The starting design was a 67-residue minibinder that laid two helices against a DUF6483 family protein from Thermocaproicibacter melissae.

Target sequence: MFYENDWVMRQINMLVQFAARVIFHKDTVEYDIEDESNLTDTDDLYLKIQKLLQEGKICEAEDLLFENRSDTEAYLTLALDFYQKLSKMSDEELEQHNFSRQEIYDGLKEVLFRFKGMPELPVEL

Starting binder sequence: NLKEKAFSFIRILLKILLKLQAKYIKEAAESGKSEEEVLKRLKDQWAFFEKIKKEIIEEYKRREAAQ

Backbone model:
Amino acid sequence: MFYENDWVMRQINMLVQFAARVIFHKDTVEYDIEDESNLTDTDDLYLKIQKLLQEGKICEAEDLLFENRSDTEAYLTLALDFYQKLSKMSDEELEQHNFSRQEIYDGLKEVLFRFKGMPELPVEL
Amino acid sequence: NLKEKAFSFIRILLKILLKLQAKYIKEAAESGKSEEEVLKRLKDQWAFFEKIKKEIIEEYKRREAAQ
């Protein structure tokens, strides 16, 4: 049981690291609002998601993230930041809000799989 | 078993890498990037994938040895 959670946590961290290096050429990813006087659509989404997270509404925040999915690097940065922040929560905090480490992994995997979707290669899960 | 979980994860990373490389090649062609620049990026991405793949394999073997 404990080693299985540890395994999922390593997969989450490896997936974030993989995306950061392959897509962004960076070691880490963090979403930042660059100009608070001129918010982008992704900045607005970020603020809504942060409010939902502060209210403990993790499932609703994830739903909003997917409802507003985009092929932009700004959106992908937001999505990576979102799952990275969830991964730092305790197991107790996640469970209290009806979420789990497996759901973090599954959601992160889905975001990356959908990013700039590819009908041009025969890729299967 | 841990081996199957590790290789399933490796396949997921590979699928993501291949999708990203296909999109990069198309976008690079449209923006007129040089063949040298394109090949360097593809090679760097593969090198990083191989590094992560090695770490995944070492991790499952470590956990099997600890059972």

All structures and binding outcomes described here were predicted by computation, and none was measured in an assay.

The binder's first helix presented Phe9, Ile12, Leu13, Ile16, Leu17 and Leu20 to a largely hydrophobic target surface that included Met14, Phe18, Ile23, Tyr105 and Leu112. Its Lys19 and Lys23 reached the target loop around Met118. On the second helix, Phe48 and Phe49 also met target Phe18, while Arg41 and Gln45 made hydrogen bonds near target Val22. Binder Glu59 and Arg63 formed salt bridges with target Arg10 and Asp6, respectively.

Each variant was made from the best design so far and compared with it. Mutated residues all belong to the binder, and target residues are marked as such.

## Position 19

The first variant had arginine in place of Lys19, which hydrogen-bonded to the backbone of target Phe113 and rested against target Met118. The predicted effect was neutral, and the starting design was retained. Arginine kept these contacts and added a hydrogen bond to the backbone of target Leu112, suggesting that either long, basic side chain could serve here.

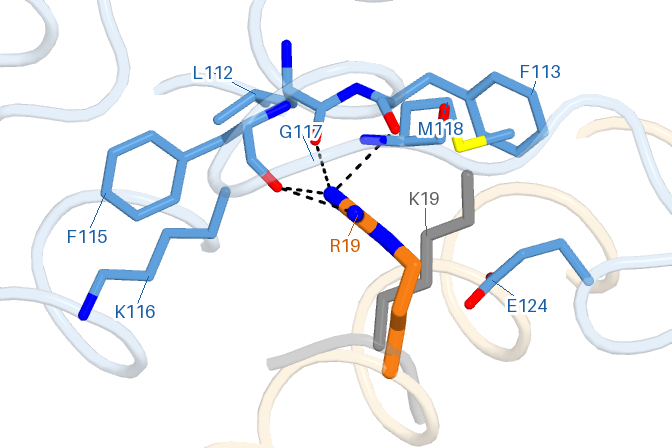
Arginine in place of Lys19 near target Leu112, Phe113 and Met118, with the old side chain gray, the new one orange and target residues blue. Dashes in these pictures mark polar contacts in a single prediction; the text follows the consensus of the predictions, so the two can differ.

## Position 15

Aspartate was put in place of Lys15, which lay against target Leu125. This variant was predicted to bind worse and was dropped. Aspartate only grazed target Phe113. It probably lacked the reach of lysine, and its negative charge may have suited the target's acidic tail poorly.

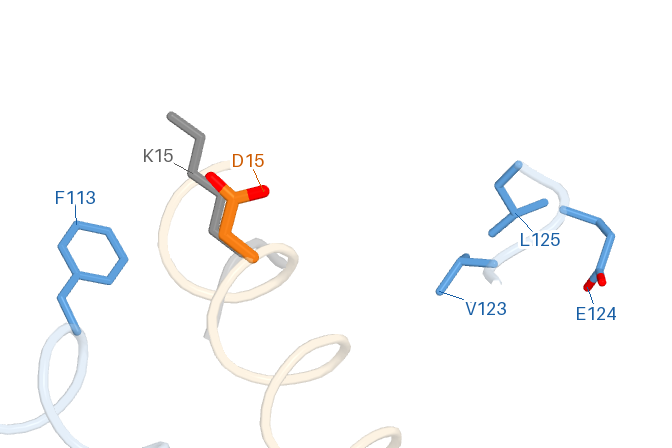
Aspartate in place of Lys15, with target Phe113, Glu124 and Leu125.

## Position 23

Arginine was tried in place of Lys23, a neighbor of target Met118. The predicted effect was positive, and this variant became the best design so far. Arginine leaned against target Lys116 and hydrogen-bonded to its backbone. Its guanidinium group, a versatile hydrogen-bond donor, may have engaged this loop more readily than the lysine amine.

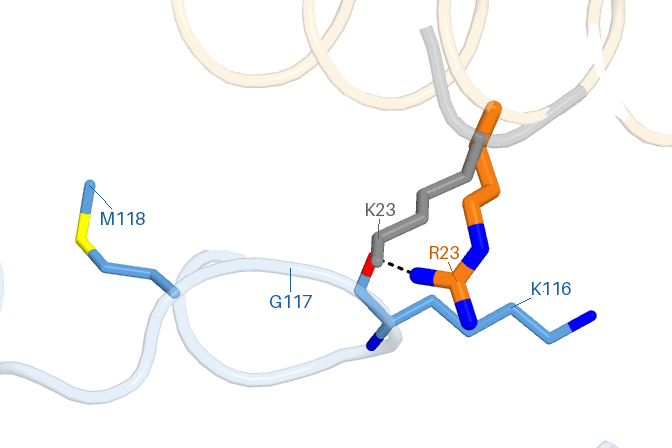
Arginine in place of Lys23, with target Lys116, Gly117 and Met118.

## Positions 13, 19 and 55

This variant combined phenylalanine in place of Leu13, glutamate in place of Lys19 and aspartate in place of Glu55. Leu13 had contacted target Phe18, Lys19 now lay by target Gly117, and Glu55 skimmed target Arg10 and Met14. Binding was predicted to be far worse, and the set was discarded. The binder could not be placed reliably, so no new contacts could be read. Crowding at position 13 and charge reversal at 19 were both possible causes.

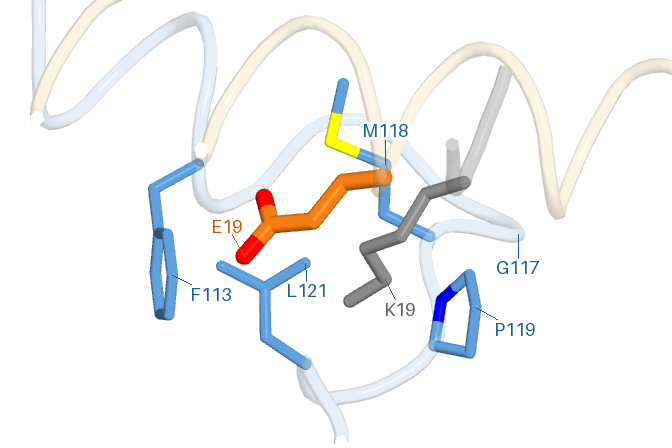
Glutamate in place of Lys19, with target Phe113, Gly117 and Met118.

## Position 9

Isoleucine was introduced in place of Phe9, whose ring sat among target Gln11, Met14, Leu15 and Tyr105. The predicted effect was strongly negative, and phenylalanine stayed. No dependable binding arrangement emerged. Since isoleucine is also hydrophobic, the site probably required the size and flat shape of the ring.

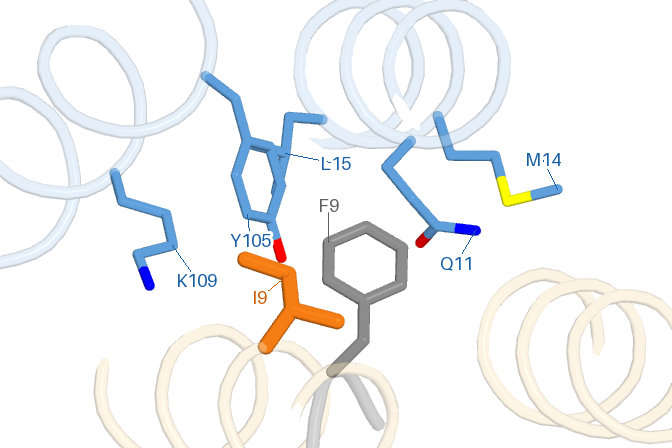
Isoleucine in place of Phe9, with target Gln11, Met14, Leu15 and Tyr105.

## Positions 9, 45 and 60

Methionine in place of Phe9 was joined by lysine in place of Gln45 and leucine in place of Tyr60. Phe9 had filled the site beside target Tyr105, Gln45 had hydrogen-bonded to the backbone of target Val22, and Tyr60 had met target Trp7. The variant was predicted to bind far worse and was not kept. Methionine reached the same neighbors as phenylalanine, but lysine lost the hydrogen bond and leucine scarcely reached target Trp7. Binder Leu17 also left target Phe18. Losing the aromatic rings may have mattered, although no mutation was isolated.

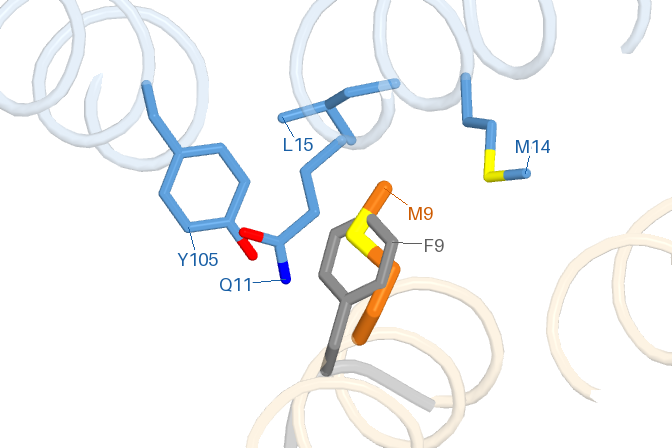
Methionine in place of Phe9, with target Gln11, Met14, Leu15 and Tyr105.

## Positions 45, 48 and 59

The second helix received leucine in place of Gln45, aspartate in place of Phe48 and leucine in place of Glu59. The original residues had touched, respectively, target Val22, the target patch of Gln17, Phe18 and Arg21, and target Trp7. A large negative effect was predicted, and the mutations were set aside. Leu45 lost the backbone hydrogen bond, while Leu59 met target Trp7, Arg10 and Met14. Asp48 formed a salt bridge with target Arg21 but no longer covered target Phe18, plausibly a poor exchange at a hydrophobic site.

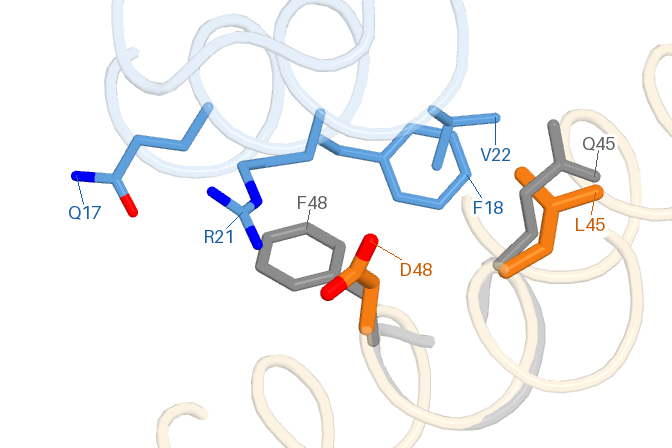
Aspartate in place of Phe48 and leucine in place of Gln45, with target Phe18, Arg21 and Val22.

## Position 6

Arginine was placed at the start of the first helix, in place of Ala6, which nestled against target Trp7. The predicted effect was negative, so alanine remained. Arginine found no lasting partner, and binder Arg63 lost its packing with target Asp6. A long, charged side chain seemed poorly suited to this spot.

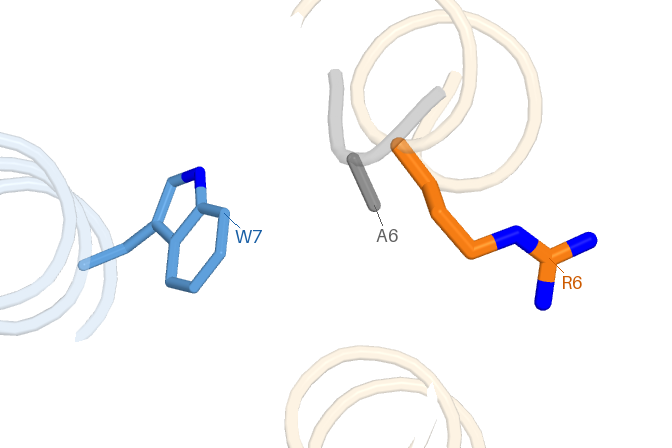
Arginine in place of Ala6, with target Trp7.

## Position 17

This variant carried lysine in place of Leu17, another neighbor of target Phe18. It was predicted to bind much worse and was abandoned. Lysine still touched that ring, while binder Tyr60 lost contact with target Trp7. The likely cost was that of bringing a charge into a hydrophobic patch.

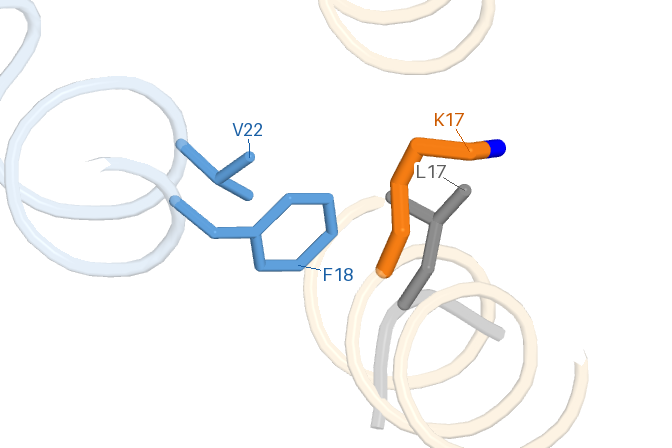
Lysine in place of Leu17, with target Phe18 and Val22.

## Positions 9, 23 and 55

Leucine in place of Phe9 came with tryptophan in place of Arg23 and aspartate in place of Glu55. Phe9 had spanned target Gln11, Met14, Leu15 and Tyr105, Arg23 had bonded to the backbone of target Lys116, and Glu55 had brushed target Arg10 and Met14. The predicted effect was strongly negative, and none was retained. Leucine held only target Gln11, tryptophan lost the hydrogen bond, and aspartate stayed peripheral. An underfilled site at position 9 would fit the earlier isoleucine result, though the mutations were not separated.

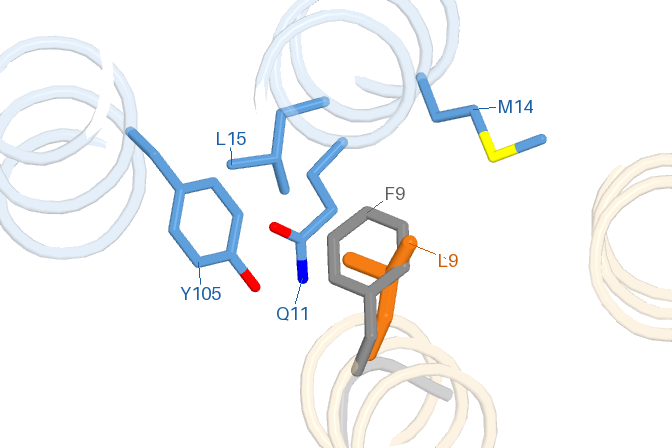
Leucine in place of Phe9, with target Gln11, Met14, Leu15 and Tyr105.

## Positions 6, 16 and 27

Here the binder had leucine in place of Ala6, phenylalanine in place of Ile16 and arginine in place of Glu27. Ala6 had touched target Trp7, Ile16 had lain among target Phe18, Leu112 and Phe113, and Glu27 had formed a salt bridge with target Lys116. Predicted binding was far worse, leaving the best design so far unchanged. Leucine kept target Trp7, and phenylalanine extended to target Ala19, Ile23 and Met118. However, the salt bridge disappeared, and binder Arg23 lost hold of target Lys116. The bulkier ring or the reversed charge may have disturbed the fit against the loop.

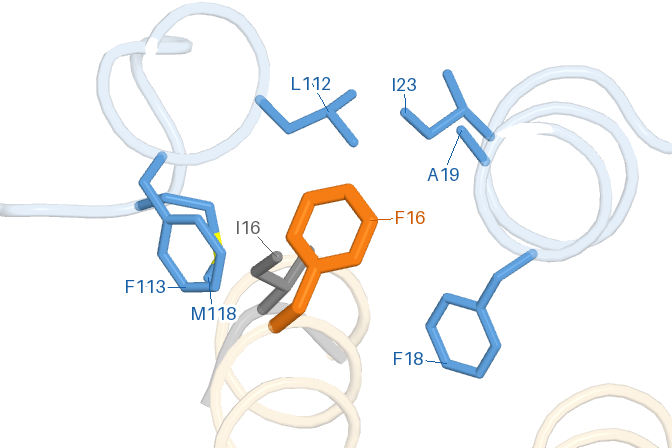
Phenylalanine in place of Ile16, with target Phe18, Leu112, Phe113 and Met118.

## Positions 12, 19 and 45

Leucine in place of Ile12 was combined with arginine in place of Lys19 and tryptophan in place of Gln45. These positions had contacted target Lys109 and Phe113, target Gly117, and target Val22, respectively. The variant was predicted to bind far worse and was rejected. Leucine traded target Phe113 for Tyr105, arginine bonded to the backbone of target Phe113, and tryptophan kept the bond to target Val22. Binder Glu27 lost its salt bridge. Because Arg19 alone had been neutral, the other mutations were the likelier causes.

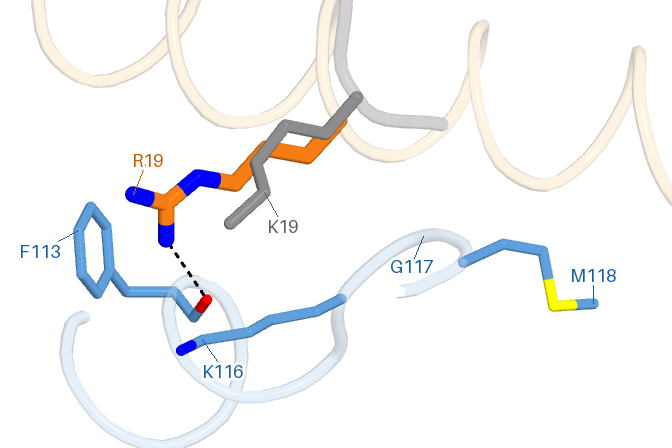
Arginine in place of Lys19, with target Phe113, Gly117 and Met118.

## Positions 15, 16 and 17

Tryptophan was introduced in place of both Lys15 and Ile16, with threonine in place of Leu17. Lys15 had only skirted target Phe113 and Val123, Ile16 had met target Phe18, Leu112 and Phe113, and Leu17 had adjoined target Phe18. The set had a large negative predicted effect and went no further. Trp15 reached target Pro122, and Trp16 spread to target Leu15, Met118 and Leu121. Yet Thr17 hardly met target Phe18, and binder Phe49 lost it too. The added bulk may have loosened the surrounding packing.

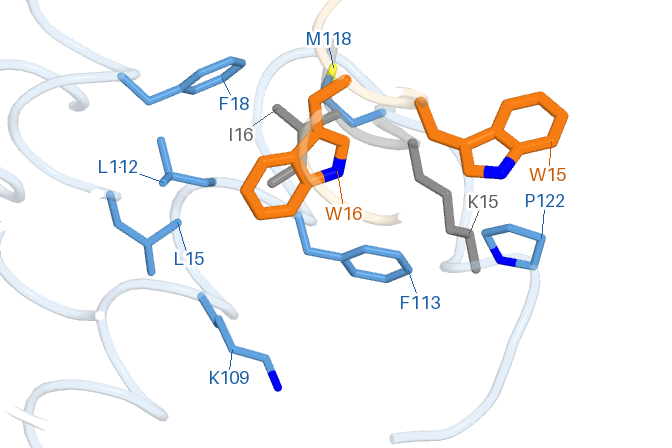
Tryptophan in place of Ile16 and Lys15, with target Phe18, Leu112, Phe113 and Pro122.

## Positions 2, 16 and 20

This variant had glutamate in place of Leu2, leucine in place of Ile16 and alanine in place of Leu20. Leu2 had grazed target Trp7, Ile16 had sat between target Phe18, Leu112 and Phe113, and Leu20 had touched target Ile23. It was predicted to bind better, and all three mutations were carried forward.

Glutamate had no stable partner. Leu16 contacted target Ala19, Leu112, Phe113 and Met118, and Ala20 met target Val22. Binder Lys15 and Leu18 gained target Leu121, and Lys15 formed a salt bridge with target Glu124, although Ala6 left target Trp7 and Arg23 left target Lys116. The reshaped helix face may have let the target's tail settle closer, but no single mutation could be credited.

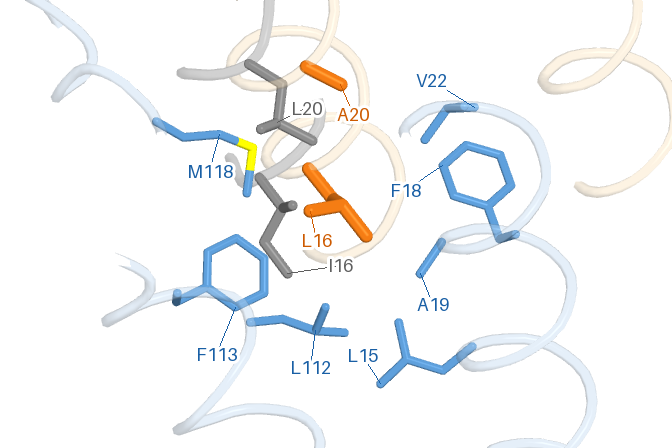
Leucine in place of Ile16 and alanine in place of Leu20, with target Ala19, Val22, Leu112 and Phe113.

## Position 13

Glutamine was tested in place of Leu13, which rested against target Phe18. The predicted effect was strongly negative, and leucine was kept. Glutamine preserved the contact, but binder Leu17 lost target Val22. Burying a polar amide beside the ring was probably costly.

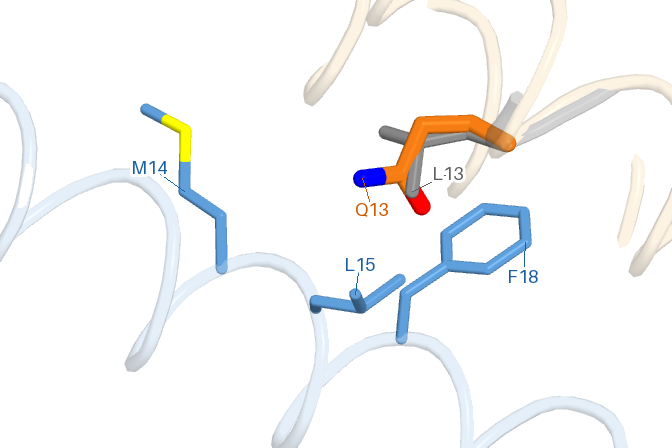
Glutamine in place of Leu13, with target Met14, Leu15 and Phe18.

## Positions 45, 52 and 59

Methionine in place of Gln45 accompanied tyrosine in place of Ile52 and aspartate in place of Glu59. Gln45 had bonded to the backbone of target Val22, Ile52 had lightly touched target Gln17 and Phe18, and Glu59 now formed a salt bridge with target Arg10. Predicted binding was about the same, so the variant was not adopted. Tyrosine met target Met14 and Phe18 and hydrogen-bonded to target Gln17, while methionine lost the backbone bond and aspartate the salt bridge. Gains and losses may have canceled, or each may have mattered little.

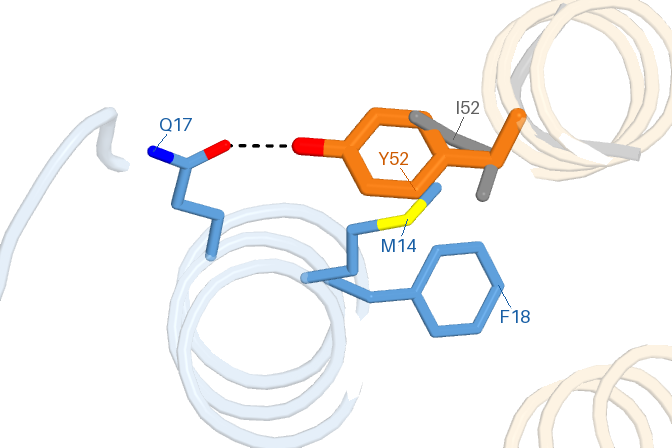
Tyrosine in place of Ile52, with target Met14, Gln17 and Phe18.

## Positions 13, 16 and 41

Phenylalanine in place of Leu13 was combined with arginine in place of Leu16 and lysine in place of Arg41. Leu13 had touched target Phe18, Leu16 had lain among target Ala19, Leu112, Phe113 and Met118, and Arg41 had hydrogen-bonded to target His25. The variant was predicted to bind far worse and was discarded. Its position on the target could not be established with confidence. A buried charge at 16 was a plausible cause, as was crowding at 13.

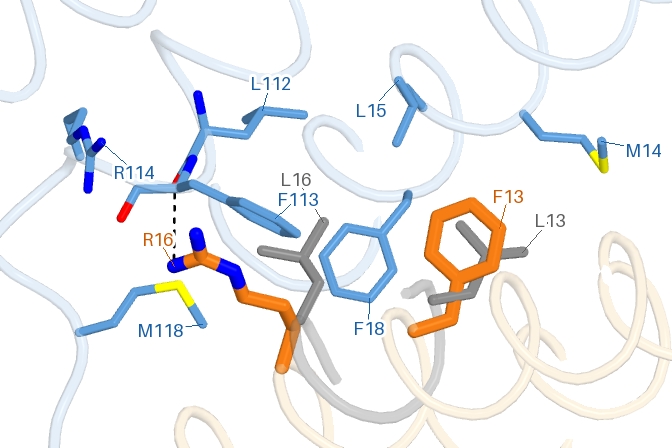
Arginine in place of Leu16 and phenylalanine in place of Leu13, with target Phe18, Leu112 and Phe113.

## The resulting design and the target's preferences

The best design overall had glutamate in place of Leu2, leucine in place of Ile16, alanine in place of Leu20 and arginine in place of Lys23. It was predicted to bind far better than the starting design, with a confidently modelled interface.

Final binder sequence: NEKEKAFSFIRILLKLLLKAQARYIKEAAESGKSEEEVLKRLKDQWAFFEKIKKEIIEEYKRREAAQ

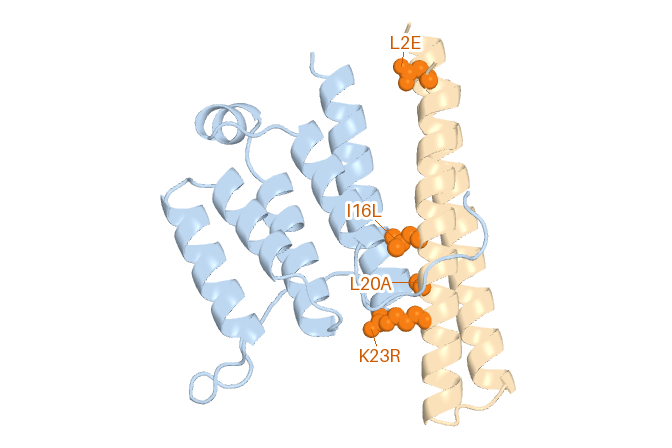
The final complex, with the target pale blue, the binder pale orange and side chains that differ from the start as orange spheres.

The predictions favored a hydrophobic center: phenylalanine at binder position 9, beside target Met14 and Tyr105, and leucines at 13 and 17 against target Phe18. Single mutations supported each of these choices. Phe48 and Phe49 completed the cover of target Phe18, but were not tested individually. Leucine at 16 with alanine at 20 was favored as part of a set, whereas every set with an aromatic or charged residue at 16 was predicted to bind far worse.

Along the target's loop and tail, the predictions favored long, basic side chains. In the final model, binder Lys15 paired with target Glu124, Lys19 bonded to the backbone of target Pro119, and Arg23 engaged target Glu73 and the backbone of target Gly117. On the second helix, the polar contacts of Gln45 and Glu59 appeared replaceable, at least alongside tyrosine at 52.

The predictions argued against a smaller side chain at 9, polar or charged residues at 13 and 17, aspartate at 15 and arginine at 6. They favored side chains that matched the shape and polarity of their sites over those that merely touched more of the target.